Designing a minibinder against a phytanoyl-CoA dioxygenase family protein

The site on this phytanoyl-CoA dioxygenase family protein posed a problem of mixed chemistry. Its short helices and loops set aromatic rings, prolines and methionines among polar side chains and exposed backbone, so a binder had to cover greasy surface without stranding groups that need hydrogen bonds. All structures and binding effects described here were predicted by computation, and none was measured in a laboratory.

Target sequence: MRPTEQQIKHFHTFGYVVFRQLFNAAEIKRITDEFETVIQTVGGGDQHDGSNRTLIVPTIDHNKYLCTLLDDPRIVGITSAILGSDFNYASGDGNYYSGDTGWHVDGRYPKLFAIKIAFYLDPVTRDTGCLRVIPGSHHPQSPWQQKDMQPSQAEETWGVAPSEVPGQMPLETRPGDLAIFYHDLLHASFGGSRRRRMFTMNMVKHGKTQGDLDRIDNYLKYHCPVAHGFKIGGMYTDLMFDTADDARLKHLTQLQERHALVHPDDTRPRVL

Starting binder, a three-helix protein of 75 residues: MSEDDLEELIDLLDKPSDDEDEEEREALRDVLYLKIQMYLMLQSLKDSNYSEDKAEKFFNKFAKFFYKKLDKIFK

A model of the two together, with the target as the first chain:
């Protein structure tokens, strides 16, 4: 599958794009059922009562069916059109979200091109914690890049609630929609219900120069299972590798090798 | 503001230029980004229930930034 030229232009111009009903009802039901299995097995077995966010890193890597999302021609096609066919899969998180998440970016990694693919498994609206973005805030020339223009400080700076900052766009989604955005894009959620199921896949442009590799290494100091305190060794599970064909392996090899250089003491098994 | 409004903005602002060297293309892209950011700010303020004072503070901050960036682009 290949995104339209207009969808690609939209993504680079505004820093995000939404694909509506990219996955049909049967597909998203299967994805949701497998996500629940991961939460119940890897999420510690505790009840998720909505009082706290439940976070799992990695997520899809723990489930044979979900691993195939990295083989899906829709995911591969969209990601390849944005990052090139040699893109890296850079893990992801799985969530039962509760409450709000203030304005932030997913990283401050100058000149590292990384994107996030978000699967929302429950319907979300502006009043129930949908993703909100500030279109164009990912661009280095954006006024939102200024230190004194941080929307998280809106109350202090302008006397407005962060949820009312002008320039924001609520990205209301239903299961089967896919939101894709730059790591550098300002995003948030407000009015969140106690239970919002979602998971992500992060993708990083392939490193070709030593400068690229240095930026990837710096990213891996903060964005991998060991950096999140998760007890899986390495970057990916054995299941992710054991079920991979040559095409999927292409998306795993560079970051696994760089992870070993950045975290040489991480000799733990790649299973939980 | 709707996703359809953003798509129309892309169509309106992303007209092809057959020219030009990479520096000229980059400068045009920067101007496009500034216009988009100003437009989004103005539409948000128009649709808001902000007091006149709050709206003016937002506008003045963006206008100051906008002119500073334009000066850099045109040197």
């Amino acid at each position: 599958m290949r995104p339209t030229e207009q969808q690609i232009k939209h993504f680079h111009t505004f820093g995000y794009v939404v694909f509506r009903q990219l996955f049909n009802a049967a597909e998203i039901k299967r994805i949701t059922d497998e996500f629940e299995t991961v939460i119940q097995t890897v999420g510690g077995g505790d009840q998720h009562d909505g009082s706290n966010r439940t976070l799992i890193v990695p997520t899809i890597d723990h489930n044979k069916y979900l691993c195939t999302l990295l083989d899906d021609p829709r995911i591969v096609g969209i990601t390849s059109a944005i990052l090139g066919s040699d893109f890296n899969y850079a893990s992801g998180d799985g969530n039962y979200y509760s409450g709000d998440t203030g304005w932030h970016v997913d990283g401050r990694y100058p000149k590292l091109f990384a994107i996030k693919i978000a699967f929302y498994l429950d319907p979300v609206t502006r009043d129930t914690g949908c993703l909100r973005v500030i279109p164009g805030s990912h661009h280095p020339q954006s006024p939102w890049q200024q230190k004194d223009m941080q929307p998280s400080q809106a109350e202090e700076t302008w006397g407005v609630a962060p949820s009312e900052v002008p320039g924001q766009m609520p990205l209301e989604t239903r299961p089967g929609d896919l939101a894709i955005f730059y790591h550098d894009l300002l995003h948030a959620s407000f009015g969140g219900s106690r239970r919002r199921r979602m998971f992500t896949m992060n993708m990083v442009k392939h490193g070709k120069t030593q400068g690229d590799l240095d930026r990837i290494d710096n990213y891996l100091k903060y964005h991998c299972p060991v950096a999140h305190g998760f007890k899986i060794g390495g970057m990916y599970t054995d299941l992710m590798f054991d079920t991979a064909d040559d095409a999927r392996l292409k998306h795993l090899t560079q970051l696994q090798e760089r992870h070993a250089l950045v975290h040489p003491d991480d000799t733990r098994p790649r299973v939980l | 503001m709707s996703e359809d409004d953003l798509e129309e903005l892309i169509d309106l602002l992303d007209k092809p230029s057959d020219d030009e060297d990479e520096e000229e293309r980059e400068a045009l892209r920067d101007v496009l980004y500034l216009k988009i950011q100003m437009y989004l700010m103005l539409q948000s303020l128009k649709d808001s229930n902000y007091s006149e004072d709050k709206a003016e503070k937002f506008f003045n901050k963006f206008a100051k930034f906008f002119y500073k960036k334009l000066d850099k682009i045109f040197k």

The first candidate was L9M+Y33F. The binder's L9, in helix 1, grazed target F14, while Y33, in helix 2, lay against target T13, H138 and H139 and hydrogen-bonded to H138 and the T13 backbone. It ranked level with the starting design, which remained the running best. M9 found no stable partner, and F33 rested on target G136 and H139 without the hydrogen bonds, suggesting that they had added little.

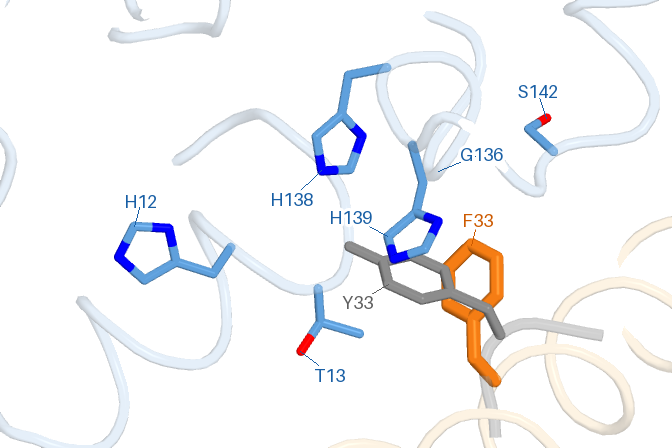
Y33F near target T13, G136, H138 and H139, with the old side chain in gray, the new one in orange and target residues in blue. In every panel, a dashed line is a polar contact in that particular model; a bond that most other predictions lack is treated as absent in the text.

In I10Y+D14W+K69R, the binder's I10 had touched target K9, H10 and F14, D14 had formed a salt bridge with K9, and K69 had brushed Q141. Predicted affinity held steady, and the substitutions were dropped. Y10 and W14 hydrogen-bonded to target H10 and T13 respectively, R69 met Q141, and binder D11 took over the salt bridge. Broader contact alone was evidently not enough.

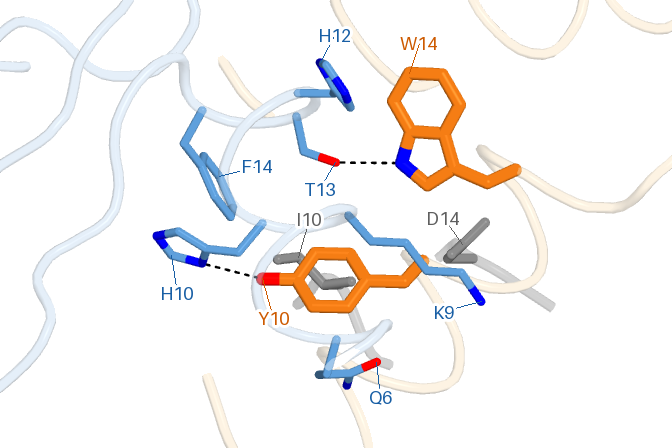
I10Y+D14W beside target Q6, K9, H10, H12, T13 and F14.

Next came R29F+Y33V+Y50L. The binder's R29 had no lasting target contact, Y33 sat by target T13, H138 and H139, and loop residue Y50 covered V160 and P166 while hydrogen-bonding to the E164 backbone. This candidate ranked far better and became the running best. F29 and V33 both met target H139, L50 kept V160 and P166, and binder L34 reached P143. Smaller nonpolar side chains may have let the helices settle more snugly, though no single substitution could be credited.

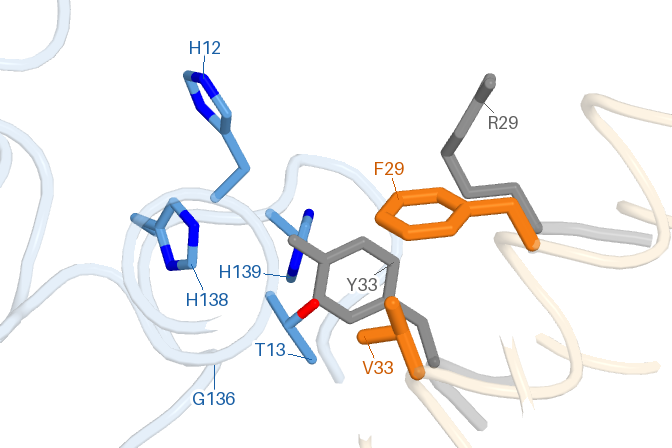
Y33V+R29F near target T13, G136, H138 and H139.

E3I+Q37H replaced the binder's E3, at the fringe of target H10, Y16 and R20, and Q37, which touched G136 and hydrogen-bonded to S142 and the P135 backbone. It scored below the running best. I3 reached target F14, and H37 spread across the loop from G136 to W144, but binder M1 and L6 lost M169. The rigid ring may have crowded the loop, although I3 could also have been responsible.

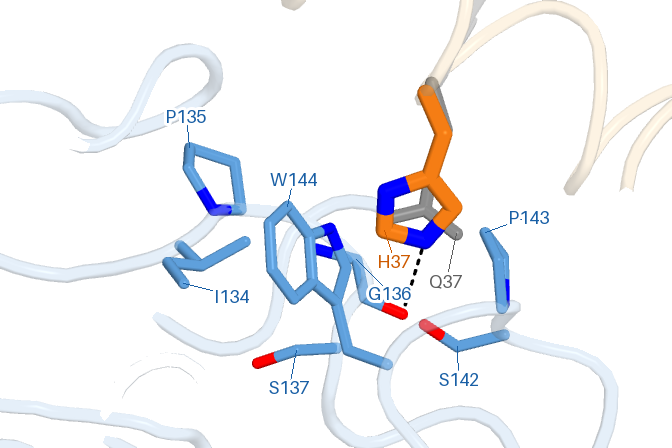
Q37H among target P135, G136, S137, S142, P143 and W144.

E7K+F58I+K69Q followed. Binder E7 had hydrogen-bonded to target Q6, F58 in helix 3 had nestled among W144, M149, W158, V165 and P166, and K69 had bonded to the P140 backbone. The ranking hardly moved, and nothing was kept. K7 only skimmed Q6, I58 retained W158 and P166, and Q69 touched just Q141. A new salt bridge from binder E3 to target R20 may have offset some losses.

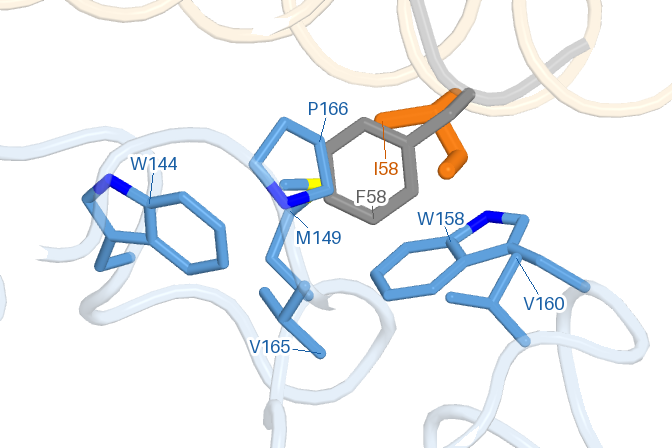
F58I facing target W144, M149, W158, V165 and P166.

F66L altered a residue in the binder's helix 3 that made only glancing contact with target P143. Predicted affinity fell. L66 was equally peripheral, but binder L34 lost P143 and K69 lost its bond to P140. The ring may therefore have supported neighbouring binder residues.

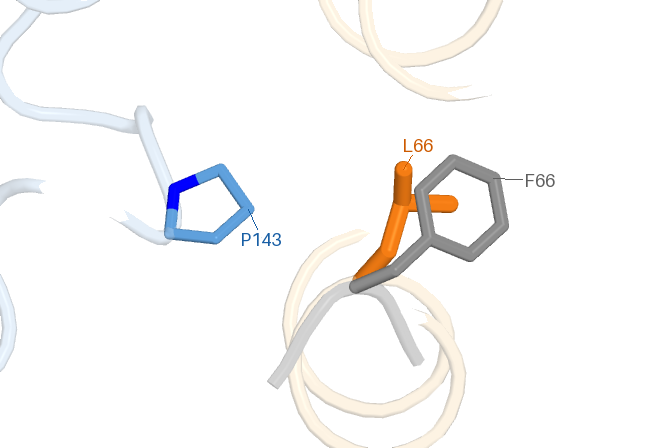
F66L beside target P143.

F66R put a charge at the same position on the edge of target P143. This candidate ranked far lower than the running best. R66 made no persistent target contact, and binder F65 lost D148 and M149. A charged, flexible chain plausibly disturbed the binder's own packing more than leucine had.

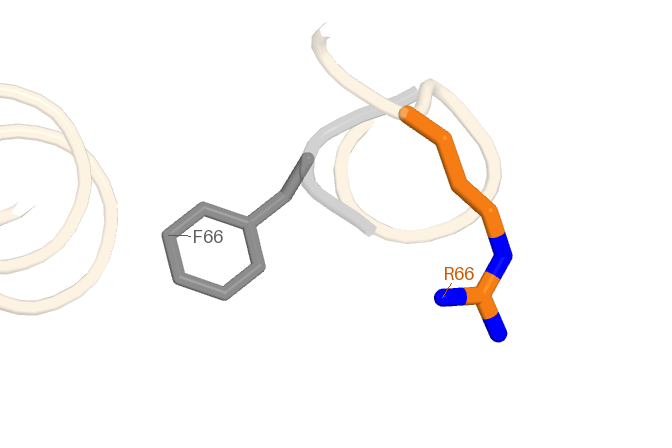
F66R, with the old binder overlaid on the new pose and no target residue near enough to be drawn.

With Q37F, the substitution fell on the binder glutamine that bonded to target P135 and S142. Predicted affinity dropped sharply. F37 touched G136, H139 and P143 but could supply neither hydrogen bond, and binder D30, V33 and L34 each lost a contact. The ring probably held helix 2 off the loop.

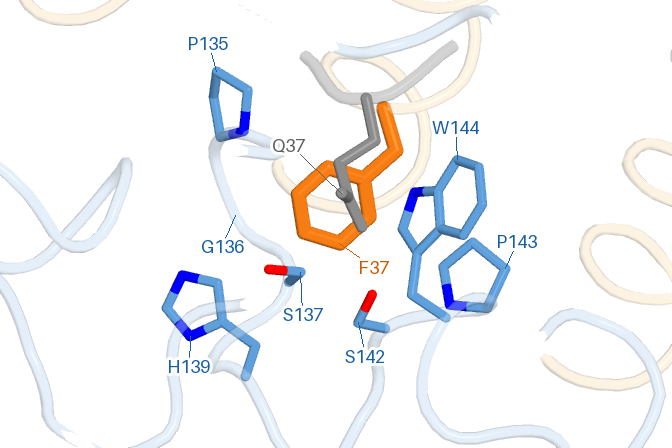
Q37F among target P135, G136, H139, S142 and P143.

L13N+V33T+K57M changed the binder's L13, which rested on target T13, V33, which rested on H139, and K57, which grazed W158. The combination ranked worse. N13 hydrogen-bonded to T13, T33 stayed on H139 and M57 lay against W158, while binder L34 lost P143. Making two nonpolar contacts polar may have cost more in shed water than it returned.

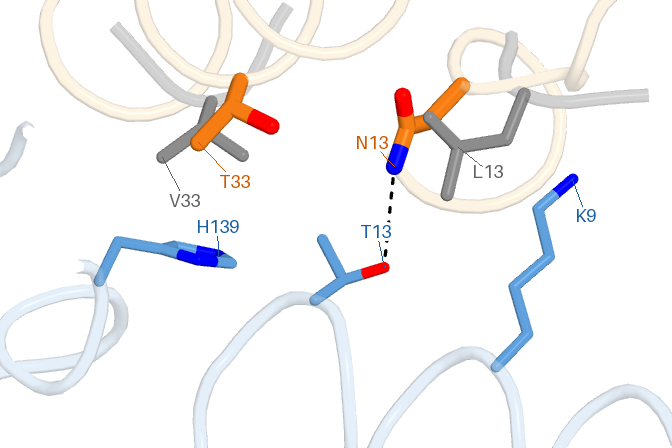
V33T+L13N near target K9, T13 and H139.

K61T shortened a helix 3 lysine of the binder that lay across target M149 and W158. It scored above the running best and replaced it. T61 kept both contacts and added a hydrogen bond to W158. Threonine likely suited the spot by offering a methyl and a hydroxyl without bringing a charge against nonpolar surface.

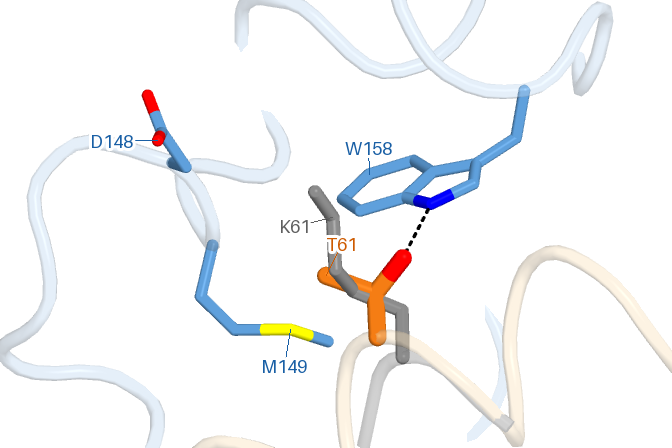
K61T beside target D148, M149 and W158.

E3D trimmed the binder glutamate that hovered near target Y16, R20, M169 and L171. Predicted affinity was essentially unchanged, so E3 stayed. D3 formed a salt bridge with R20, probably too exposed to water to matter much.

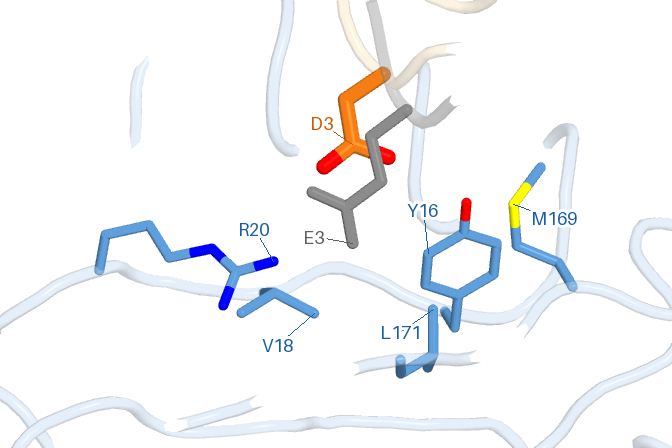
E3D near target Y16, R20, M169 and L171.

F66Y added a hydroxyl to the binder ring bordering target P143. The candidate scored on a par with the running best and was not adopted. Y66 remained marginal to the interface. Taken with leucine and arginine, this suggested that the aromatic ring was what counted.

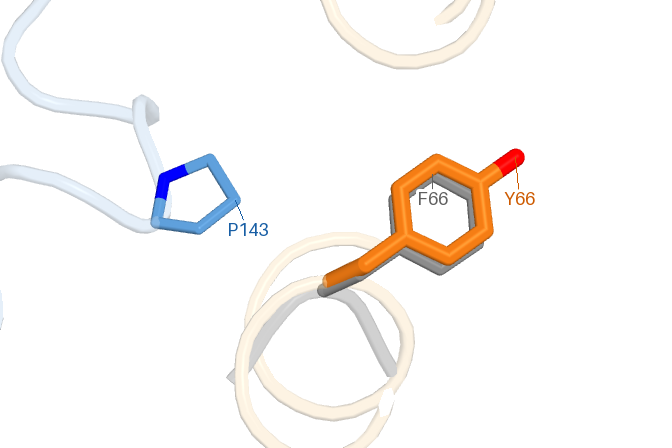
F66Y beside target P143.

In Q37D+K54R+F66L, the binder's Q37 had bonded to target P135 and S142, K54 had bonded to the G159 backbone, and F66 had skirted P143. It ranked far worse. R54 preserved its bond, but D37 scarcely reached the loop and L66 stayed peripheral. F66L had already been unfavorable alone, and a carboxylate, unable to donate a hydrogen bond to a backbone carbonyl, may have added to the cost.

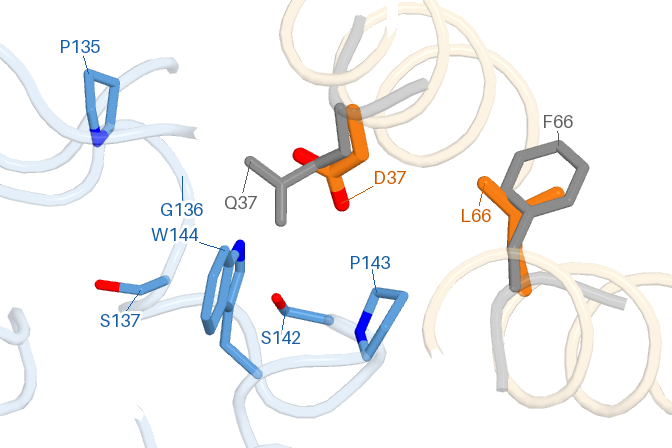
Q37D+F66L near target P135, G136, S142 and P143.

I36M+Q37S paired a change at the binder's I36, which lay on target F14, with another at Q37, still bonded to P135 and S142. Predicted affinity rose, making this the running best. M36 kept F14, S37 sat against P143 without glutamine's hydrogen bonds, and binder D11 formed a salt bridge with target K9. Those hydrogen bonds were thus dispensable here. A small neutral residue may fit the loop better than a ring or an acid, though methionine's share was not isolated.

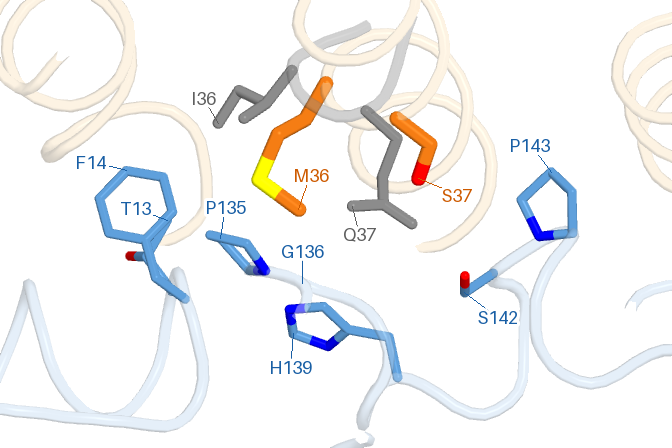
Q37S+I36M near target F14, P135, S142 and P143.

E24D+D30K+K68R involved the binder's E24, which had no regular target partner, D30, which touched target Q141, and K68, which brushed Q146. The candidate ranked higher and was carried forward. D24 stayed clear of the target, K30 touched Q141 and R68 only skimmed Q146, so the contacts did not explain the gain.

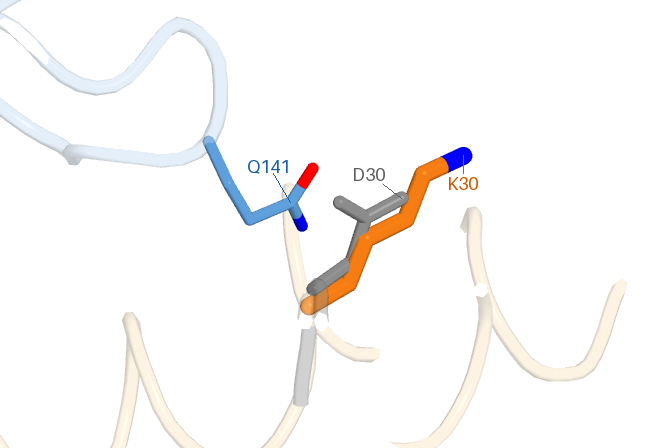
D30K beside target Q141.

That design was the overall best. It carried E24D+R29F+D30K+Y33V+I36M+Q37S+Y50L+K61T+K68R and ranked far higher than the start, with a confidently predicted interface.

Final binder: MSEDDLEELIDLLDKPSDDEDEEDREALFKVLVLKMSMYLMLQSLKDSNLSEDKAEKFFNTFAKFFYRKLDKIFK

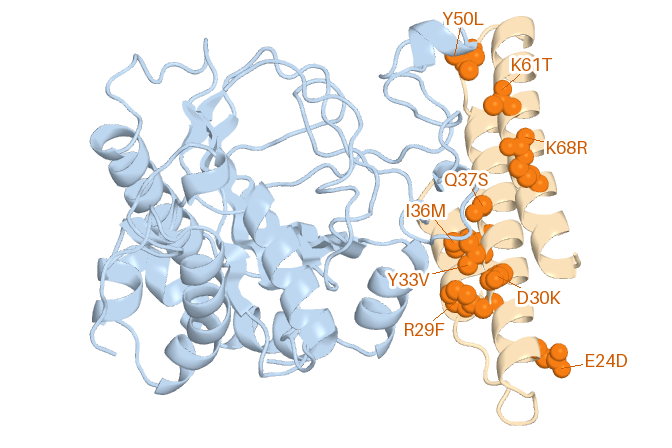
The whole final complex, with the target in pale blue, the binder in pale orange and side chains that differ from the start as orange spheres.

The predictions favored nonpolar coverage of two target patches: F14, met by binder L6, L9, I10, M36 and L40, and the surface formed by P143, W144, M149, W158, V160 and P166, met by binder L34, M41, L50, F58, F62 and F65. On the binder, the clearest preferences were threonine at 61, beside target W158, and an aromatic ring at 66. Compact nonpolar residues at 33 and 50 and serine at 37 were favored too, though only within combinations. The predictions argued against leucine or arginine at 66, phenylalanine at 37 and, less certainly, histidine or aspartate at 37 and polar residues at 13 and 33. Extra bulk or salt bridges along helix 1 brought no clear predicted gain.